The binder covers a patch of helices and loops where phenylalanine and valine side chains lie beside polar and acidic ones. This surface belongs to 3-hydroxyisobutyrate dehydrogenase from Coriobacteriales, possibly shown here as a single domain, and the binder is a 120-residue nanobody. All structures and effects on binding described here come from computation, not from experiment.

Target: MDKETLAYTASKVDEILAAPSASEDTKSFARAWKSAVTNGDDVDKATDTFLDAISEHRTTIDDLIAFAGSDVGKQVFGEEGANAMVAHSKKRKEAGAMFCDCAACRPCHELLHKFGREKADVYL

Starting binder: QVQLQESGGGLVQAGGSLRLSCAASGSSSNILAQGWYRQAPGKQRELLASIALYDYIRYADSVKDRFTISRDNAKNTVYLQINSLKPEDTAVYYCNSVVMVSGRPAEQYWGQGTQVTVSS

This is the structural model for those sequences.
């Protein structure tokens, strides 16, 4: 892995670790990647393992729409906020997005795209 | 399964303040929202404050000038700062997390609660 790709990956891993919506498992995968880099382990192998793990822990745009429009969604966003979230997400879906773009999800998709596992339009 | 543990409750004089903490563990799914609720004896549980995706923050009108929700994402901990406490704020305070379930309604997880008692 070249120096620029390593720096990009480390930056996205840090974004994932800081994300409020990231699960404990996702943060654990991110910390394992950082440990491999620090220990001088095989970074290419650690990266493949990490990308496999994050690809299994994704929030779809349909799941986001369903949550925002649910009773719980209306409670936590307020009715106006929930309606705006649904409308915005439907607009993204019409433009080709397949996934949530929150602080946890976006850096995961950016990494999957960087390493050739996803096309950019599924998360934009 | 998500496990939530509240702390920071206790007995406090009217006009005082407390900081409640909610530590989360065991989450294998993405978190859609986190919130604080309270329930006084004989009353319904009420939402006080929530943080949802995109840092969307909401407060109940009854507490919006006195309570502040925040979180430390590195520690998986959500806080509720509760200021200018009144005897009517006496309740059990519960932490809640709303977790994504693909193709099904999101699941809610609750802590055991922490007692806040405000003396007059």
């Amino acid at each position: 892995m070249d120096k620029e790709t390593l720096a990009y990956t480390a930056s996205k891993v840090d974004e994932i670790l800081a994300a409020p919506s990231a699960s404990e498992d996702t943060k654990s995968f991110a910390r394992a990647w950082k440990s491999a880099v620090t220990n001088g382990d095989d970074v290419d192998k650690a990266t493949d393992t990490f990308l496999d793990a994050i690809s299994e822990h994704r929030t779809t745009i349909d799941d986001l729409i369903a949550f925002a429009g649910s009773d719980v969604g209306k409670q936590v966003f307020g009715e106006e906020g929930a309606n705006a979230m649904v409308a915005h997400s439907k607009k993204r879906k019409e433009a080709g997005a397949m996934f949530c773009d929150c602080a946890a999800c976006r850096p995961c998709h950016e990494l999957l795209h960087k390493f050739g596992r996803e096309k950019a339009d599924v998360y934009l | 399964q998500v496990q939530l543990q509240e702390s920071g409750g206790g007995l406090v004089q009217a006009g005082g303040s407390l900081r409640l903490s909610c530590a989360a563990s065991g989450s294998s799914s993405n978190i859609l929202a986190q919130g604080w609720y309270r329930q006084a004896p004989g009353k319904q549980r009420e939402l006080l404050a929530s943080i949802a995706l995109y840092d969307y923050i909401r407060y109940a009108d009854s507490v919006k000038d006195r309570f502040t929700i925040s979180r430390d994402n590195a520690k998986n901990t959500v806080y509720l700062q509760i200021n200018s406490l009144k005897p009517e704020d006496t309740a059990v305070y519960y932490c809640n997390s709303v977790v994504m379930v693909s193709g099904r309604p999101a699941e809610q997880y609750w802590g055991q609660g922490t007692q806040v008692t405000v003396s007059s």

Residues are numbered sequentially along each chain, not by an antibody scheme. Each round edits the binder's parent sequence, meaning the best design so far.

Round 1. Do serine 29 to glycine and arginine 58 to asparagine help, hurt or leave predicted binding unchanged?

Result: They help, and both enter the parent sequence. In CDR2, Arg58 hydrogen-bonds to the target's Gln75 backbone and lies against Val76, Phe77 and Gly78, whereas Asn58 only grazes the last two. CDR1 position 29 brushes target Ser23 either way. These thinner contacts do not explain the gain.

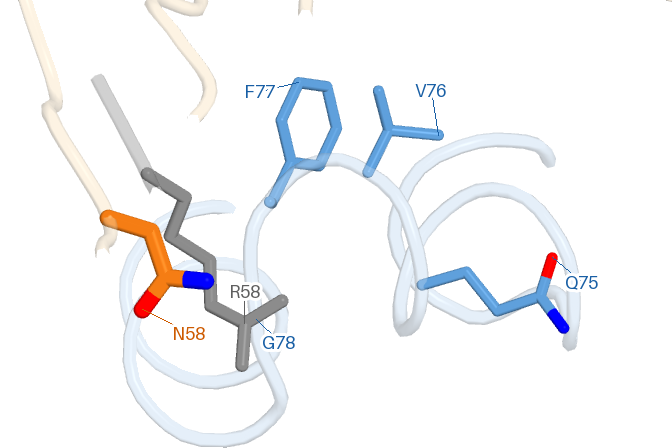
Arginine 58 to asparagine near target Gln75, Val76 and Phe77, with the old side chain gray, the new one orange and target residues blue. Throughout, dashed lines are the polar contacts of just the one model drawn; some don't hold up in repeat predictions, and the text doesn't count them.

Round 2. Do serine 102 to arginine and arginine 104 to glutamate, both in CDR3, cost any predicted binding?

Result: No, the model shows a gain, and both are kept. Ser102 hardly reaches the target, but Arg102 forms a salt bridge with its Glu56, hydrogen-bonds to its Ser55 backbone and rests on Thr60. These contacts plausibly outweigh repulsion from the target's nearby Arg58. Position 104 makes no steady contact before or after, though its charge reversal could contribute.

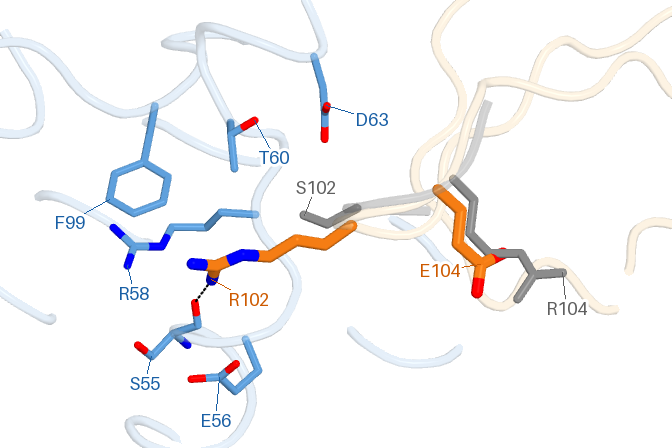
Serine 102 to arginine and arginine 104 to glutamate, with target Ser55, Glu56, Arg58 and Thr60.

Round 3. Would leucine 32 to phenylalanine and leucine 53 to tyrosine hurt how this binder sticks in the model?

Result: Yes, they are predicted to hurt badly, and are dropped. Phe32 adds target Thr59 and Leu64 to its Phe67 contact, while Tyr53 adds Leu64, Phe77 and Cys100 to Cys102. However, binder Ile31 stops packing against target Ser21, and the Arg102 salt bridge disappears. Two new rings may crowd the interface.

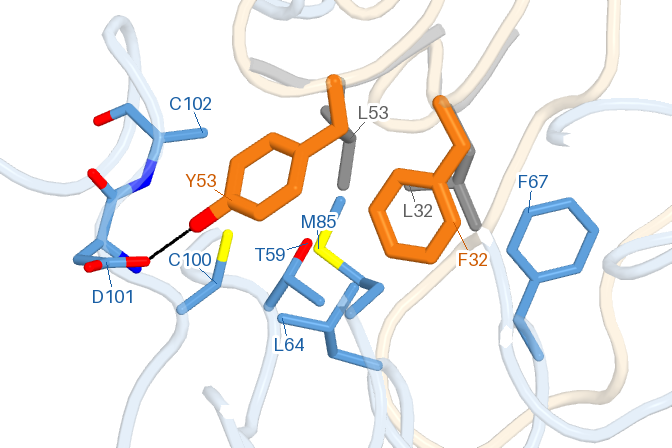
Leucine 32 to phenylalanine and leucine 53 to tyrosine, with target Thr59, Leu64, Phe67 and Cys102.

Round 4. Does the variant with serine 28 to glutamate and asparagine 58 to aspartate retain less predicted affinity than the parent sequence?

Result: Yes, it retains less and is set aside. In the parent's current model, Asn58 hydrogen-bonds to the target's Gln75 backbone. Asp58 loses this bond, perhaps because it lacks an amide donor. Position 28 still only skims target Ser23 and Asp25, but now brings negative charge near that aspartate.

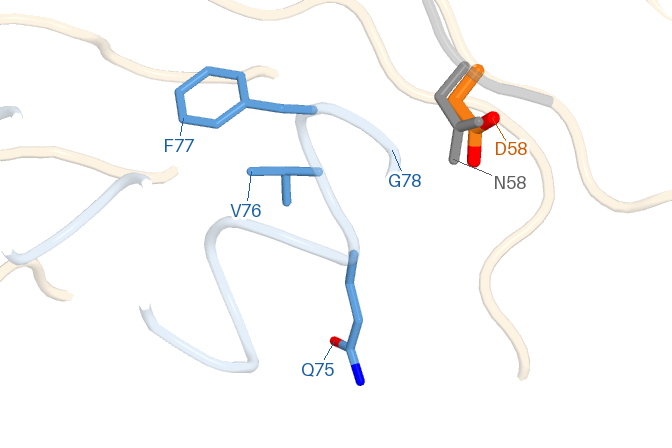
Asparagine 58 to aspartate, with target Gln75, Val76, Phe77 and Gly78.

Round 5. How do tyrosine 54 to aspartate and arginine 102 to lysine rate for predicted binding: helpful, harmful or neutral?

Result: Very harmful, so the parent sequence stands. Tyr54 lies against target Met85, Asp101 and Cys102 and hydrogen-bonds to Asp101. Asp54 keeps only the Cys102 packing and probably repels Asp101. Lys102 stays on target Thr60 but loses the bonds to Ser55 and Glu56.

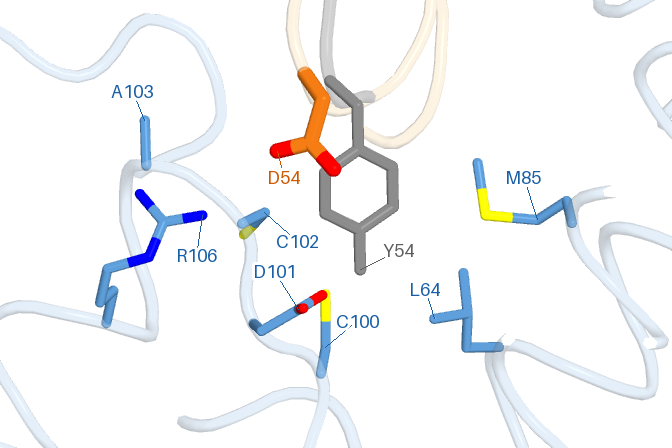
Tyrosine 54 to aspartate, with target Met85, Asp101 and Cys102.

Round 6. Is there a predicted cost to isoleucine 31 to phenylalanine and glycine 103 to leucine?

Result: Yes, much binding is lost in the model, and neither is kept. Phe31 preserves both the backbone hydrogen bond and the packing with target Ser21. Leu103 loses glycine's backbone bond to target Asp63, and neighbouring Arg102 releases target Ser55. The CDR3 loop may need glycine's flexibility, although either edit could be responsible.

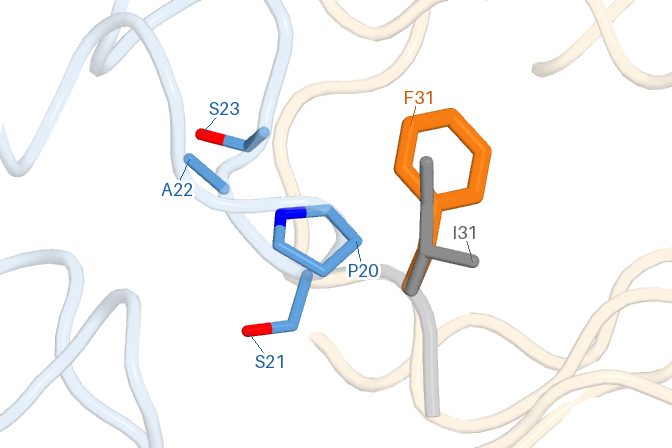
Isoleucine 31 to phenylalanine, with target Pro20, Ser21 and Ser23.

Round 7. Would isoleucine 31 to alanine and tyrosine 54 to glutamine be expected to weaken the binder's hold?

Result: Yes, a large loss is predicted, and both are discarded. Ala31 keeps the backbone bond to target Ser21 but no longer packs there. Gln54 still touches target Met85 and hydrogen-bonds to Asp101, yet loses the ring's packing against Asp101 and Cys102. Hydrogen bonds alone seem insufficient across these two positions.

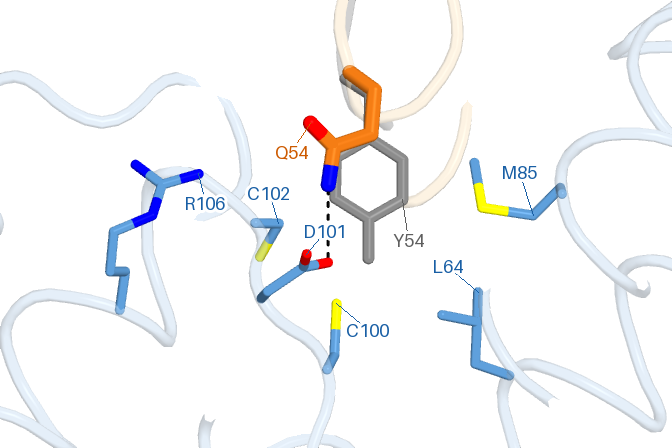
Tyrosine 54 to glutamine, with target Met85, Asp101 and Cys102.

Round 8. With isoleucine 31 to alanine and tyrosine 54 to proline, is computed affinity lower than the parent's?

Result: Yes, far lower, and the parent sequence stays. Pro54 touches only target Cys102 and cannot donate a hydrogen bond to Asp101. Ala31 now loses even its backbone bond to target Ser21. Since the previous round also contains Ala31, neither round isolates the cost of replacing Tyr54.

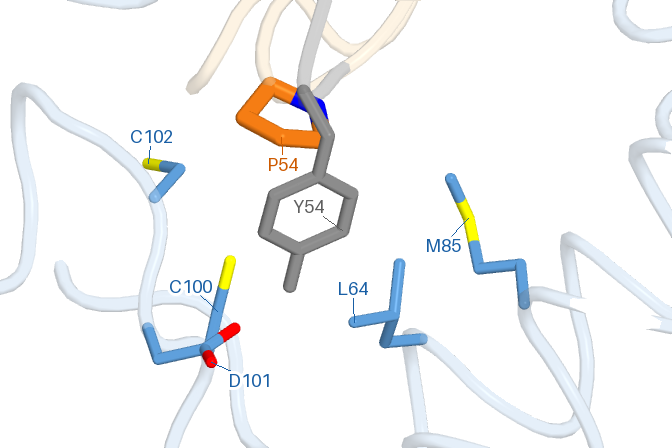
Tyrosine 54 to proline, with target Met85, Asp101 and Cys102.

Round 9. Are tyrosine 56 to isoleucine and methionine 100 to glutamine predicted to help, hurt or do nothing?

Result: They help, and both are carried forward. Ile56 keeps tyrosine's contact with target Phe77 while giving up Met85. Gln100 lies against target Asp63, as methionine does. A polar amide may suit that acidic neighbour better, but the contacts offer no clear explanation.

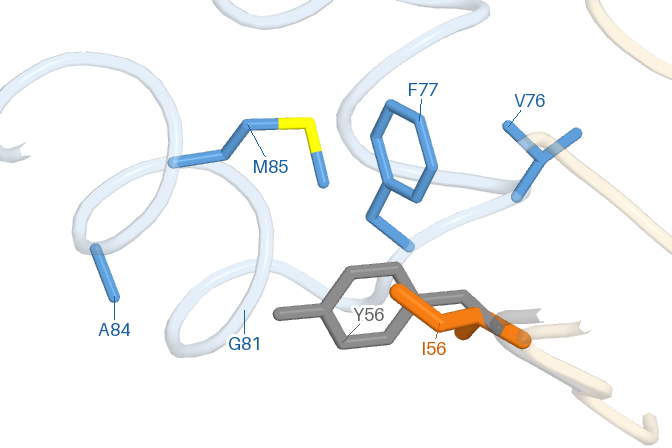
Tyrosine 56 to isoleucine, with target Phe77 and Met85.

Round 10. Do alanine 33 to isoleucine and glutamine 108 to tyrosine sacrifice any predicted binding?

Result: Yes, modelled binding falls, and both are dropped. Ile33 extends from target Val76 to Phe67 and Val72, while position 108 stays on Val72. Meanwhile, binder Ser50, Leu53 and Val98 lose their respective contacts with target Val76, Phe77 and Phe67. The added bulk may displace neighbours from this hydrophobic patch.

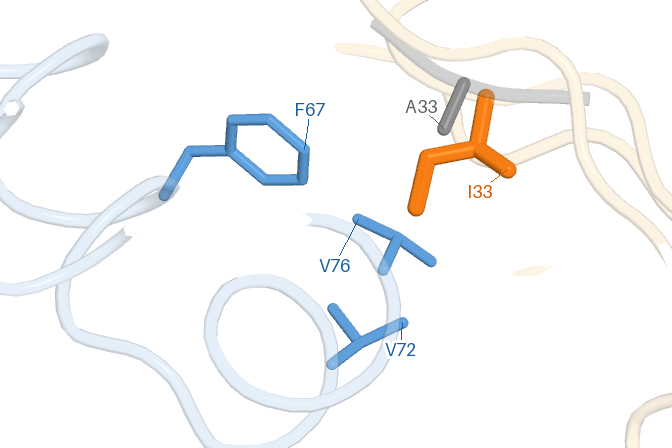
Alanine 33 to isoleucine, with target Phe67, Val72 and Val76.

Round 11. Would alanine 52 to isoleucine and leucine 53 to arginine harm the modelled interaction?

Result: Yes, they are predicted to hurt greatly, and neither is adopted. Ile52 touches the same target residues as alanine, Val76 and Phe77. Arg53 leaves Phe77, keeps Cys102, reaches Ser21 and Cys100, and hydrogen-bonds to Thr59. CDR1 loses hydrogen bonds to target Ser23 and Glu24, suggesting that the larger side chains disturb its seating.

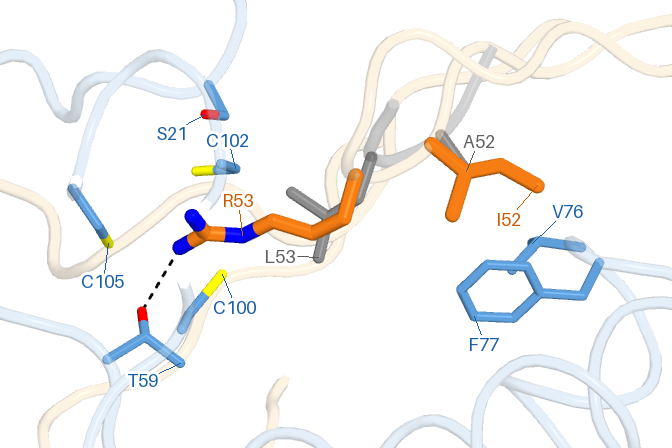
Alanine 52 to isoleucine and leucine 53 to arginine, with target Ser21, Thr59, Phe77 and Cys102.

Round 12. Does a binder with asparagine 30 to aspartate and leucine 53 to serine keep less predicted affinity than its parent?

Result: Yes, it keeps less and is passed over. Asp30 preserves hydrogen bonds to target Ser23 and Thr59 but loses the one to the His57 backbone. Ser53 still touches target Phe77 but no longer reaches Cys102. A new charge, reduced nonpolar packing or both could account for the decline.

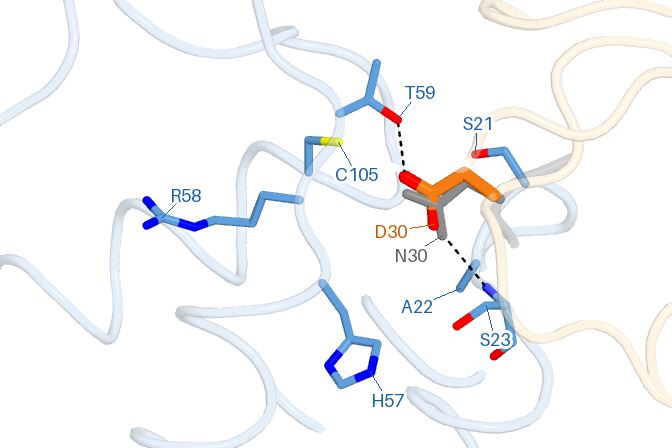
Asparagine 30 to aspartate, with target Ser23, His57 and Thr59.

Round 13. What is the predicted effect of serine 28 to proline and valine 98 to lysine: helpful, harmful or neutral?

Result: Harmful, leaving the parent sequence unchanged. Position 28 remains at the fringe, near target Ser23. Lys98 adds target Val72 and Val76 to valine's Phe67 contact, while binder Gln108 loses Val72. A charge among these nonpolar groups is probably costly, and proline may also constrain CDR1.

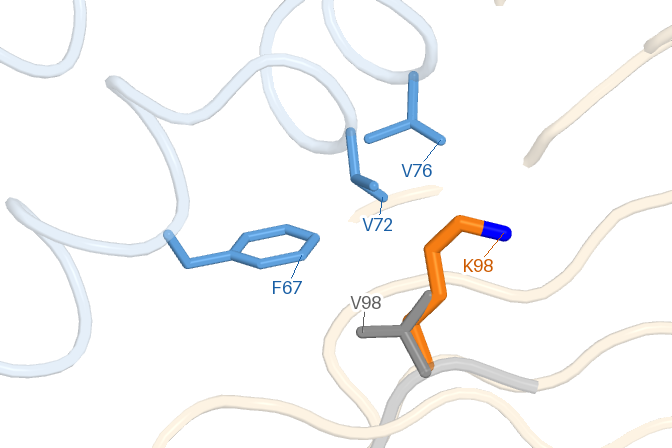
Valine 98 to lysine, with target Phe67, Val72 and Val76.

Round 14. Do isoleucine 56 to tyrosine and arginine 102 to glycine cost anything in computed binding?

Result: Yes, some is lost in the model, so neither is kept. Tyr56 regains target Met85 alongside Phe77. Gly102 gives up arginine's bonds to target Ser55 and Glu56 and its packing on Thr60 and Phe99. That loss is a plausible cause, though this round also reverses an edit from round 9.

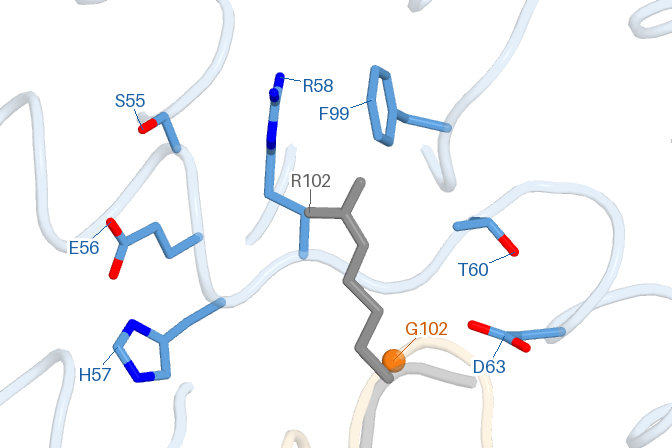
Arginine 102 to glycine, with target Ser55, Glu56, Thr60 and Phe99.

Round 15. Would asparagine 30 to methionine and leucine 32 to asparagine hurt predicted attachment to the target?

Result: No, they are expected to help, and both join the parent sequence. Met30 trades hydrogen bonds to target Ser23, His57 and Thr59 for packing against Ser21, Thr59 and Cys102. Asn32 stays on target Phe67, which binder Leu53 now also reaches. Methionine's flexible, nonpolar chain may fill this space better, though the edits are not tested separately.

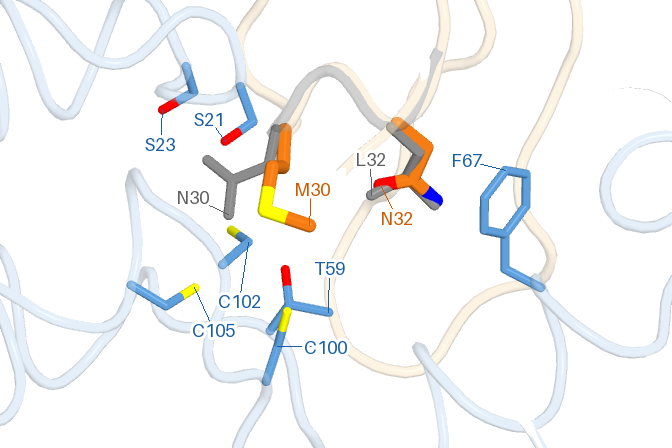
Asparagine 30 to methionine and leucine 32 to asparagine, with target Ser21, Thr59, Phe67 and Cys102.

Round 16. Does the variant with serine 27 to valine and alanine 52 to valine have less predicted affinity than the parent sequence?

Result: Yes, it has less and is not retained. Val27 loses serine's backbone hydrogen bond with target Glu24. Val52 adds target Phe67 to Val76 and Phe77, but this extra contact apparently fails to compensate, or itself crowds the patch.

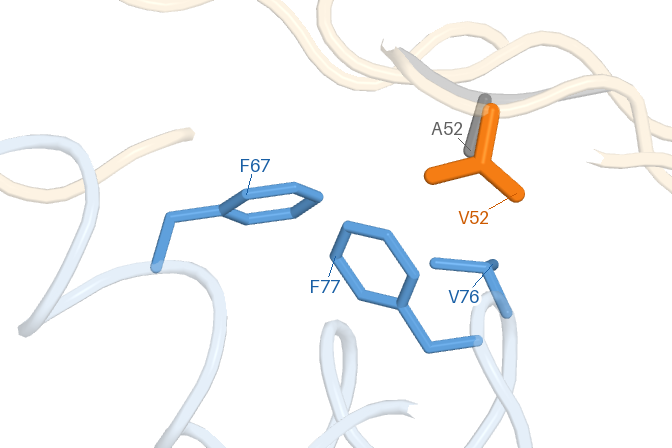
Alanine 52 to valine, with target Phe67, Val76 and Phe77.

The best design combines the edits from rounds 1, 2, 9 and 15. It is predicted to bind far better than the starting binder, with a confidently modelled interface.

Best binder: QVQLQESGGGLVQAGGSLRLSCAASGSSGMINAQGWYRQAPGKQRELLASIALYDIINYADSVKDRFTISRDNAKNTVYLQINSLKPEDTAVYYCNSVVQVRGEPAEQYWGQGTQVTVSS

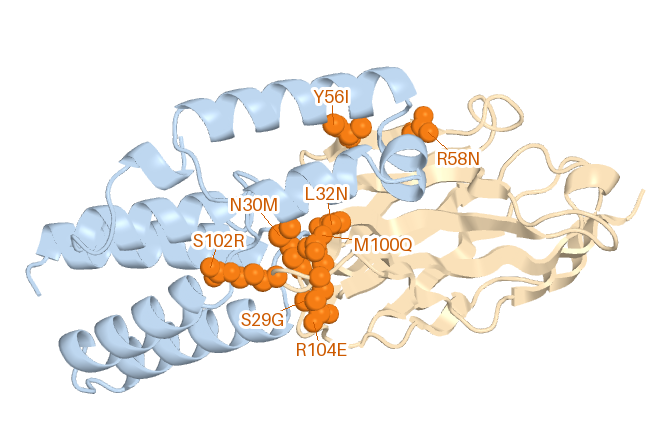
The final complex, with the target pale blue, the binder pale orange and side chains that differ from the start as orange spheres.

The predictions favor covering the target's Phe67, Val72, Val76 and Phe77 with small or medium nonpolar side chains: binder Ala33, Ala52, Leu53, Ile56 and Val98, with polar Asn32 accepted beside Phe67. They also favor flexible Met30 against target Ser21, Thr59 and Cys102, Ile31 against Ser21, and Tyr54, whose ring and hydroxyl engage target Met85, Asp101 and Cys102.

Around this core, the preferred binder has neutral Asn58 bonding to the target's Gln75 backbone, and Gln100 and Gly103 beside target Asp63. Long, positive Arg102 reaches target Ser55 and Thr60, although its salt bridge to Glu56 is absent from the final model.

Because edits come in pairs, these preferences remain inferences. The predictions argue against extra bulk at binder positions 32, 33, 52, 53 and 103, charge in the hydrophobic patch, acidic side chains at 30, 54 and 58, and giving up the packing of Ile31 and Tyr54.